# Minibinder against a DUF4326 domain-containing protein

## The target and its site

The target was a DUF4326 domain-containing protein from a Poribacteria bacterium, a member of a family named for a domain of unknown function. The binder was a minibinder of 66 residues.

Target sequence: MQTLRSDTDTLHTSDDGRYTIRVVKRQRTKPLPDGARYVGRPTALGSRFKLKDASDEARAATISTFAEDFADEGAWEPKRAERVAELLAELRETGELTLACWCAPKACHADVISEYLLTRA

Starting design: NAAAAVAAIVLIAALRKALKRKKGEVSEEEVEKHRERYEIYKRKGYVTKEQAKIIEKLLEELKKLV

Here is the predicted structure of the unmutated complex.
Amino acid sequence: MQTLRSDTDTLHTSDDGRYTIRVVKRQRTKPLPDGARYVGRPTALGSRFKLKDASDEARAATISTFAEDFADEGAWEPKRAERVAELLAELRETGELTLACWCAPKACHADVISEYLLTRA
Amino acid sequence: NAAAAVAAIVLIAALRKALKRKKGEVSEEEVEKHRERYEIYKRKGYVTKEQAKIIEKLLEELKKLV
């Protein structure tokens, strides 16, 4: 997965260039773009793990905890498994996916989901 | 580079998950697949010095479960 961060978006591309995932920031004052899929809480793909502070270390630790939780696919609730399958099908069918969260373009749990999907598309 | 940090974080998480298994539940092929992925990430500059130390240790421990 190759990643480019801009001031507004993060773009993930598969190594073969066939698939892309864009992570956009959800904004309180604007609707999500058409086709954007919100992956924050309280959705099935939301992270249960909150930042302790604004430091880079706290951000990396929170992402690590989510990554370990997400790696345990056998423990996924049915709604999470269903949502992941829907996103993977959309990515395979269209070659593109847009995810929305509050933290973009800073590193967040949506980047972990993006890595998972791109390695399986 | 935030992208490099996430890729290595995902690899570390996968290795720690694999280490929760019992001896004999891990194949040589699985260990080699993780090592190959690590070498690719290292070559691309996705792994910090600190992350490399962690990954090397986790791979050694995983090999003991083969």

The site lay mostly on target helices, with Ala60, Ile63, Ser64, Ala67, Glu68 and Ala71 on one stretch and Asp111, Val112 and Glu115 on another. The start of the target chain, from Met1 to Arg5, ran alongside, and Asp15, Asp72 and Ala107 sat in loops. The surface therefore mixed small and greasy patches with several acidic residues. Structures and binding effects alike were computed here, and nothing was measured. The starting design's modelled pose was too uncertain for its contacts to be read.

## Helix 1 near Glu68 and Asp72

The first design carried the replacement K17R, on the binder's first helix. What Lys17 touched could not be read with confidence. The replacement was predicted to be binding-neutral, and the working design stayed as it was. Arg17 had no reliable pose either. Both side chains are long and positively charged, which may be why little changed.

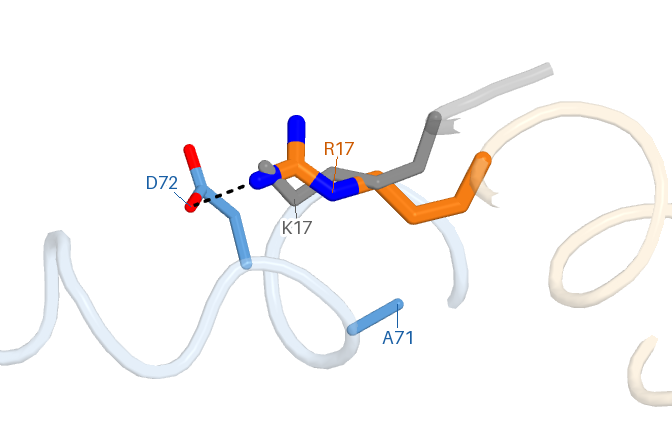
K17R, with the old side chain in gray, the new one in orange and target residues Ala71 and Asp72 in blue. Dashes in these pictures mark polar contacts in a single prediction; the description keeps to bonds found in a majority of the models.

The next replacement was R16K, one position earlier on the same helix. Arg16 also lacked a readable contact. R16K was predicted to strengthen binding to the target, and it became part of the working design. Lys16 formed a salt bridge with the target's Glu68, a natural pairing of opposite charges. Arginine could in principle do the same, so charge alone does not explain the gain.

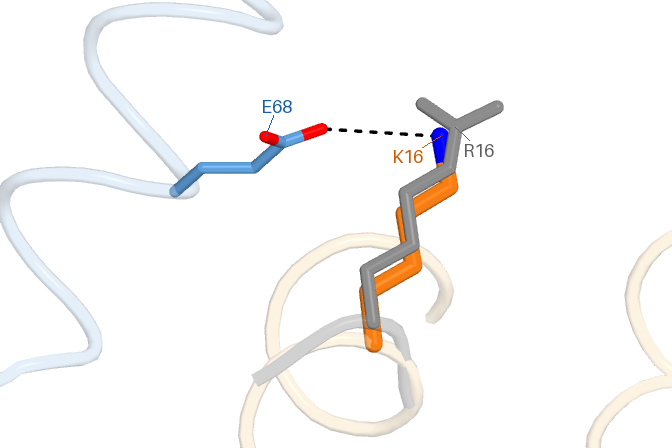
R16K, shown with target residue Glu68.

## Helix 2 at Glu115, and the middle of helix 1

R37S came next, on the binder's second helix, where Arg37 held a salt bridge with the target's Glu115. With this replacement, recognition of the target was predicted to deteriorate, so Arg37 was kept. Ser37 made no lasting contact, and the salt bridge between the binder's Lys44 and the target's Asp15 disappeared too. Serine carries no charge to offer Glu115, which probably accounts for part of the loss.

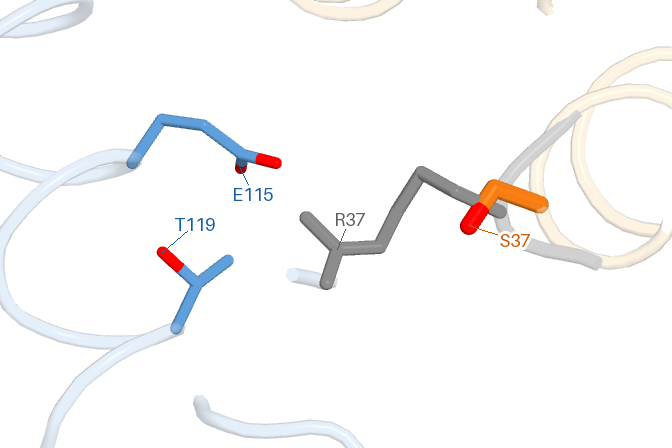
R37S, shown with target residues Glu115 and Thr119.

V6G replaced a helix 1 valine that rested against the target's Asp111. Introduced into the binder, it was predicted to weaken binding by a large margin, and Val6 stayed. No trustworthy pose remained. Glycine has no side chain to fill the space and also tends to loosen helices; either could have contributed.

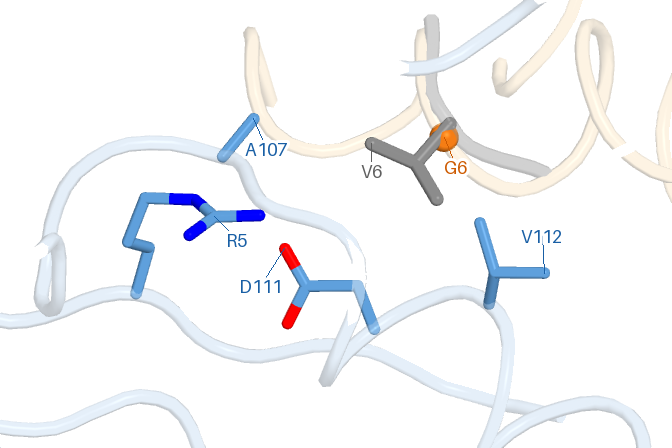
V6G, laid onto the earlier design's pose, with target residues Arg5, Ala107, Asp111 and Val112.

A13I fell further along helix 1, where Ala13 nestled against the target's Ala67 and Glu68. It was predicted to be a heavy loss for binding and was not carried forward. The model no longer placed the binder reliably. Isoleucine is much bulkier than alanine, so crowding against the target helix is a plausible cause.

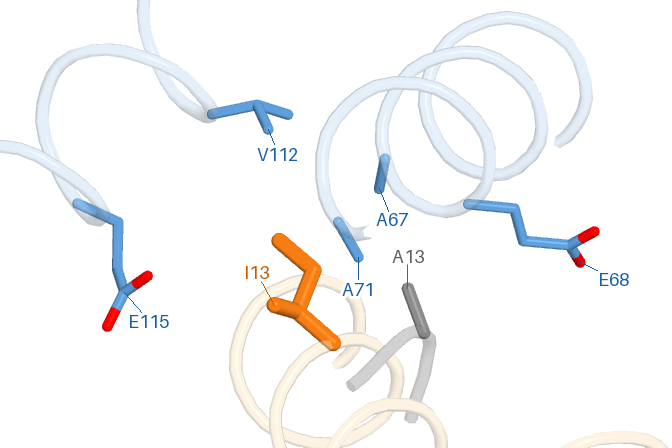
A13I, shown with target residues Ala67, Glu68, Ala71, Val112 and Glu115.

Y41M returned to helix 2, where Tyr41 made a hydrogen bond to the target's Glu115. The prediction was weaker binding to the target, and Tyr41 was retained. Met41 found no stable partner. Methionine lacks tyrosine's hydroxyl, which likely explains the missing hydrogen bond.

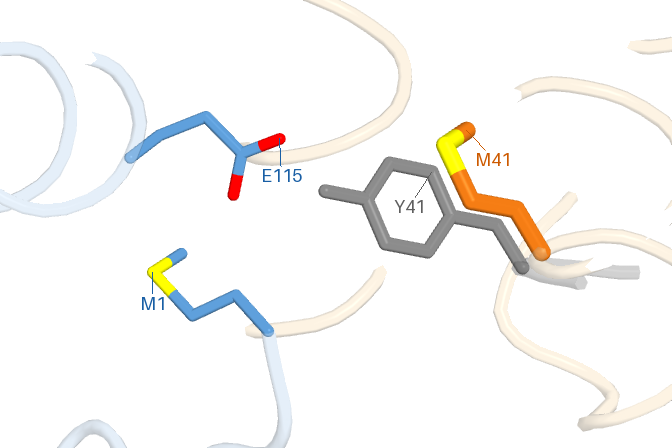
Y41M, shown with target residues Met1 and Glu115.

## Both helices across the site

One design combined A2Y, K16Y and K44H. Ala2, near the start of helix 1, only brushed the target's Arg5 and Ala107, while Lys16 and Lys44 held salt bridges with Glu68 and Asp15. With all three replacements, recognition was predicted to deteriorate severely, and none was kept. No dependable contacts were left to compare. Losing the lysine at position 16 removed a positive charge facing Glu68, but the three effects cannot be separated.

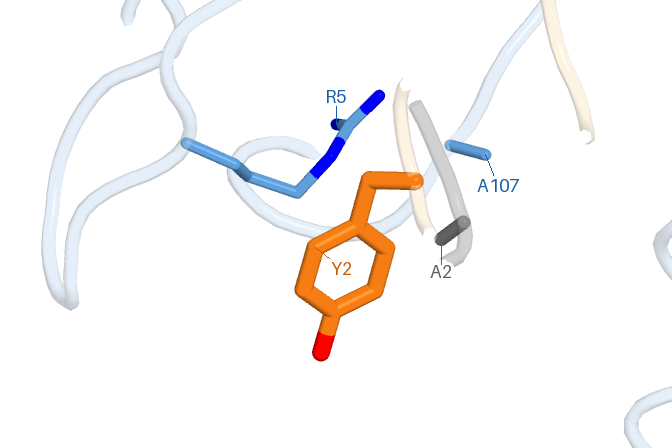
A2Y, laid onto the earlier design's pose, with target residues Arg5 and Ala107.

I40A changed a helix 2 isoleucine that had only a glancing contact with the target's Asp15. This replacement was predicted to improve binding greatly, and Ala40 entered the working design. Ala40 itself made no lasting contact, and Lys17 no longer rested on the target's Ala71. The listed contacts therefore do not explain the gain.

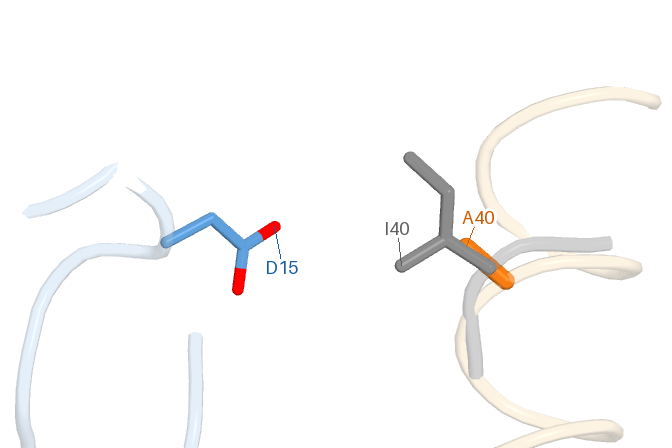
I40A, shown with target residue Asp15.

I9F, K16R and K17N were then made together on helix 1. Ile9 packed against the target's Ile63 and Ser64, Lys16 paired with Glu68, and Lys17 both packed against Asp72 and formed a salt bridge with it. The combination was predicted to be a gain for binding, and all three replacements were carried forward, returning position 16 to arginine. Phe9 also reached Ala60, and Arg16 kept the salt bridge. Asn17 hydrogen-bonded to the backbone of Ala71 and packed against Ala71 and Asp72, while Lys20 took up a salt bridge with Asp72. Tyr41 now packed on Met1, and Lys44 on Gln2. A larger aromatic ring at position 9 may have helped, but the gain belongs to the set.

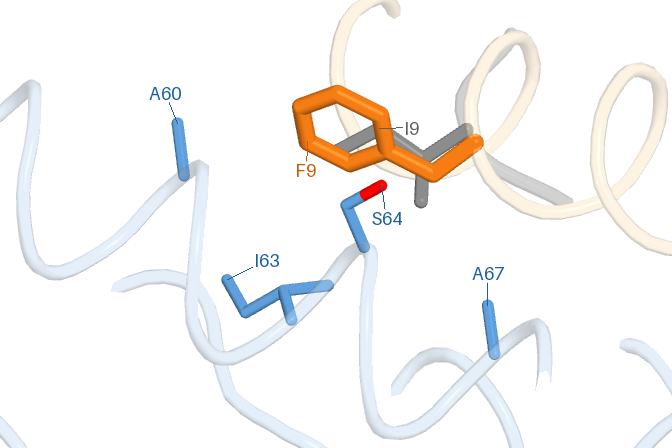
I9F, shown with target residues Ala60, Ile63, Ser64 and Ala67.

N17R tested position 17 alone, replacing the asparagine that touched Ala71 and Asp72 and bonded to the Ala71 backbone. Binding was predicted to weaken, so Asn17 stayed. Arg17 made its own salt bridge with Asp72, but Lys20 lost its one, and the hydrogen bond to Ala71 went as well. Tyr46 gained a contact with Gln2. The exchange of one salt bridge for another, at the cost of that hydrogen bond, probably left a net deficit.

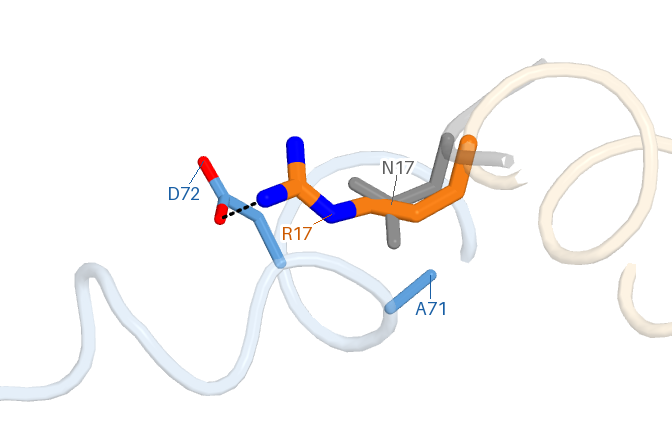
N17R, shown with target residues Ala71 and Asp72.

The next design joined F9V, N17M and K44L. Phe9 covered Ala60, Ile63 and Ser64; Asn17 held its Ala71 and Asp72 contacts; Lys44 packed on Gln2 and paired with Asp15. Together the replacements were predicted to weaken binding drastically, and the working design was unchanged. The new pose was too uncertain to interpret. The set shrank an aromatic side chain and removed a charge and a polar group, with no way to say which mattered most.

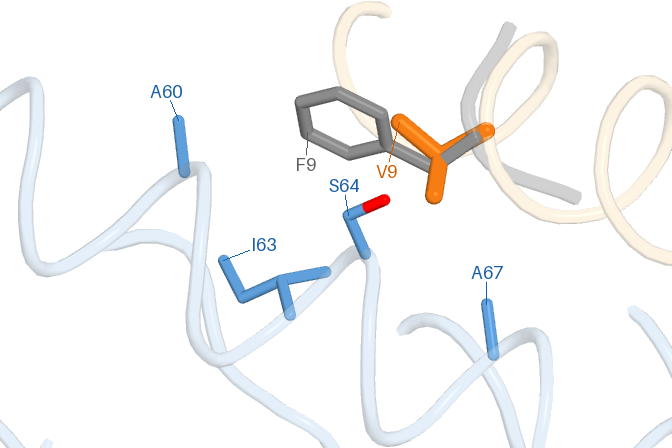
F9V, laid onto the earlier design's pose, with target residues Ala60, Ile63, Ser64 and Ala67.

## The loop at Tyr46, and helix 1 again

Y46F sat in the loop after helix 2, where Tyr46 hydrogen-bonded to the target's Gln2 and to the backbone of Thr3. It was predicted to be a severe loss for binding, and Tyr46 remained. Phe46 made only faint contact with Met1 and Gln2, and Tyr41 lost its hold on Met1. Since phenylalanine differs from tyrosine only by the missing hydroxyl, the lost hydrogen bonds are the likeliest reason.

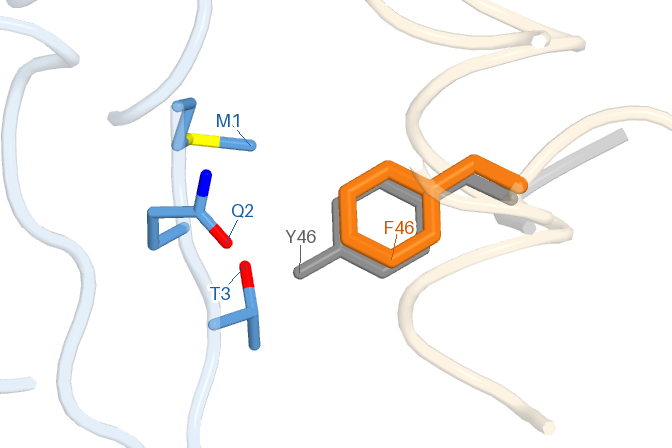
Y46F, shown with target residues Met1, Gln2 and Thr3.

A2N, A13N and N17D were made together on helix 1. Ala2 rested on Arg5, Ala13 on Ala67 and Glu68, and Asn17 on Ala71 and Asp72, with its hydrogen bond to the Ala71 backbone. The predicted outcome was far poorer recognition of the target, and all three were dropped. No firm contacts could be read. Asp17 would bring a negative charge close to the target's Asp72, a possible source of repulsion, though the blame cannot be divided.

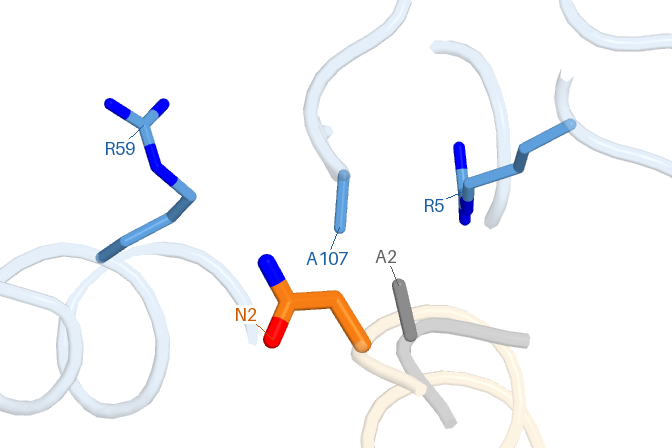
A2N, laid onto the earlier design's pose, with target residues Arg5, Arg59 and Ala107.

N17L changed the same asparagine on its own, with the same Ala71 and Asp72 contacts at stake. This replacement was predicted to weaken binding to the target sharply, and Asn17 was kept. The pose lost its reliability. Leucine is similar in size but cannot form the hydrogen bond with its side chain, a likely contributor.

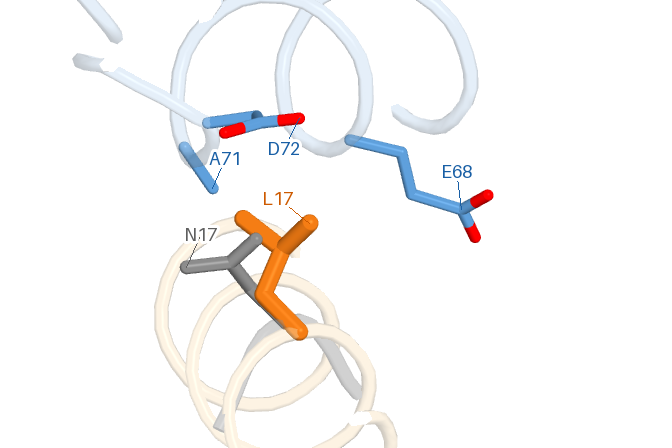
N17L, laid onto the earlier design's pose, with target residues Glu68, Ala71 and Asp72.

A3Q lay near the start of helix 1, where Ala3 packed against the target's Thr3. Binding was predicted to stay about the same, and Ala3 was retained. Gln3 kept the Thr3 contact and added Arg5, while neighbouring Ala2 gave up its own contact with Arg5. That near-even trade fits the flat result.

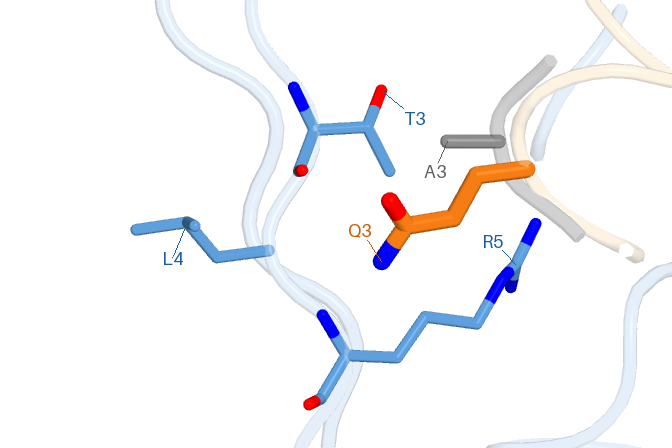
A3Q, shown with target residues Thr3, Leu4 and Arg5.

A13I was made again, now on the updated working design, where Ala13 still packed on Ala67 and Glu68. Binding was again predicted to suffer badly, and Ala13 stayed. The pose could not be trusted here either. The repeat is consistent with too little room for a branched, bulky side chain.

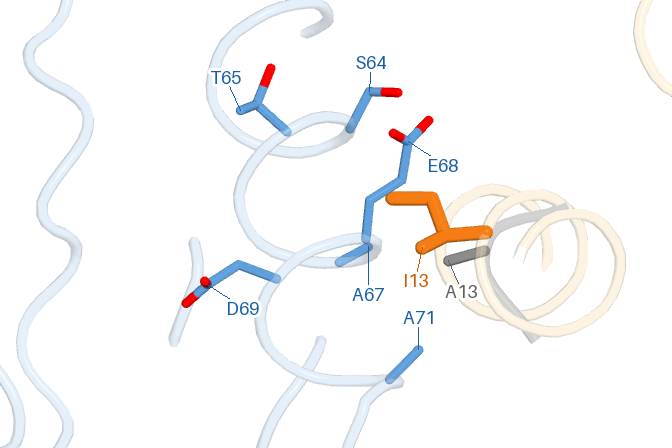
A13I, laid onto the earlier design's pose, with target residues Ser64, Thr65, Ala67, Glu68, Asp69 and Ala71.

Y46L put a different side chain at the loop position that bonded to Gln2 and Thr3. It was predicted to be a large loss for binding, and Tyr46 was kept. Leu46 had no settled contact, and Ala2, Tyr41 and Lys44 lost theirs with Arg5, Met1 and Gln2. Leucine offers neither a hydroxyl nor a ring, so it could not stand in for tyrosine.

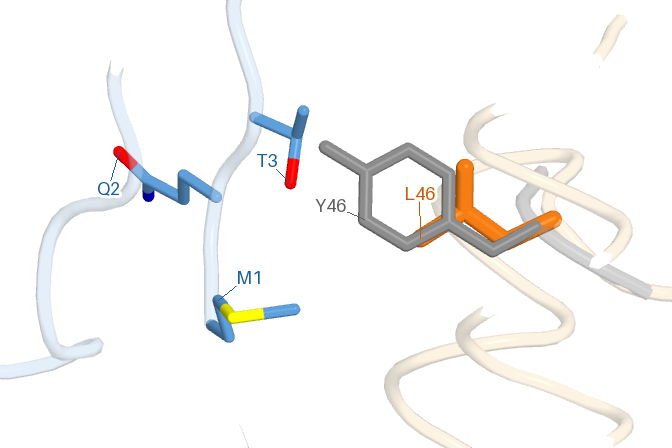
Y46L, shown with target residues Met1, Gln2 and Thr3.

Another design combined N17W, R37N and Y41E. Asn17 held Ala71 and Asp72, Arg37 paired with Glu115, and Tyr41 packed on Met1 and Glu115 while hydrogen-bonding to the latter. Recognition was predicted to decline steeply, and the working design stood. No reliable contacts survived. Removing a positive charge and adding a negative one near Glu115 looks unfavorable, but Trp17 may have contributed too.

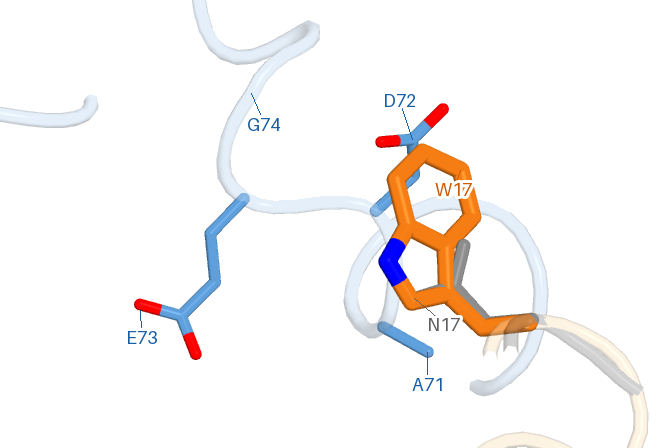
N17W, laid onto the earlier design's pose, with target residues Ala71, Asp72, Glu73 and Gly74.

## The final working design

The best design overall was the one reached with I9F, K16R and K17N on top of I40A. It differed from the start at positions 9, 17 and 40, and its predicted binding was far stronger.

Final design: NAAAAVAAFVLIAALRNALKRKKGEVSEEEVEKHRERYEAYKRKGYVTKEQAKIIEKLLEELKKLV

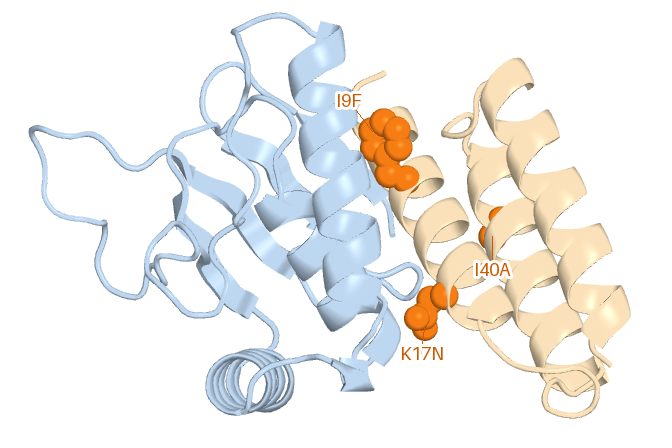
The whole final complex, target in pale blue and binder in pale orange, with side chains that differ from the start as orange spheres.

## What this target wants from a binder

The predictions favored a first helix that lies close to the target. Position 13 needed to stay small: isoleucine failed there twice. Val6 was worth keeping over glycine. Phe9 suited the patch of Ala60, Ile63 and Ser64, though it was only ever tested alongside other changes. Position 16 favored a positive charge for Glu68, with no clean verdict between lysine and arginine.

Position 17 favored asparagine in the later design, where arginine and leucine each lost on their own; a hydrogen bond to the Ala71 backbone, with Lys20 left to pair with Asp72, is the likely advantage. On the second helix, Arg37 and Tyr41 both served Glu115, and serine and methionine were poor substitutes. Lys44 faced Asp15, but its value was never isolated. Ala40 was strongly favored over isoleucine for reasons the contacts do not show.

In the loop, Tyr46 needed both its ring and its hydroxyl, since neither phenylalanine nor leucine sufficed. Position 3 tolerated glutamine. The predictions advise against bulk at position 13, loss of positive charge opposite Glu115, and loss of the hydrogen-bonding groups at positions 17, 41 and 46.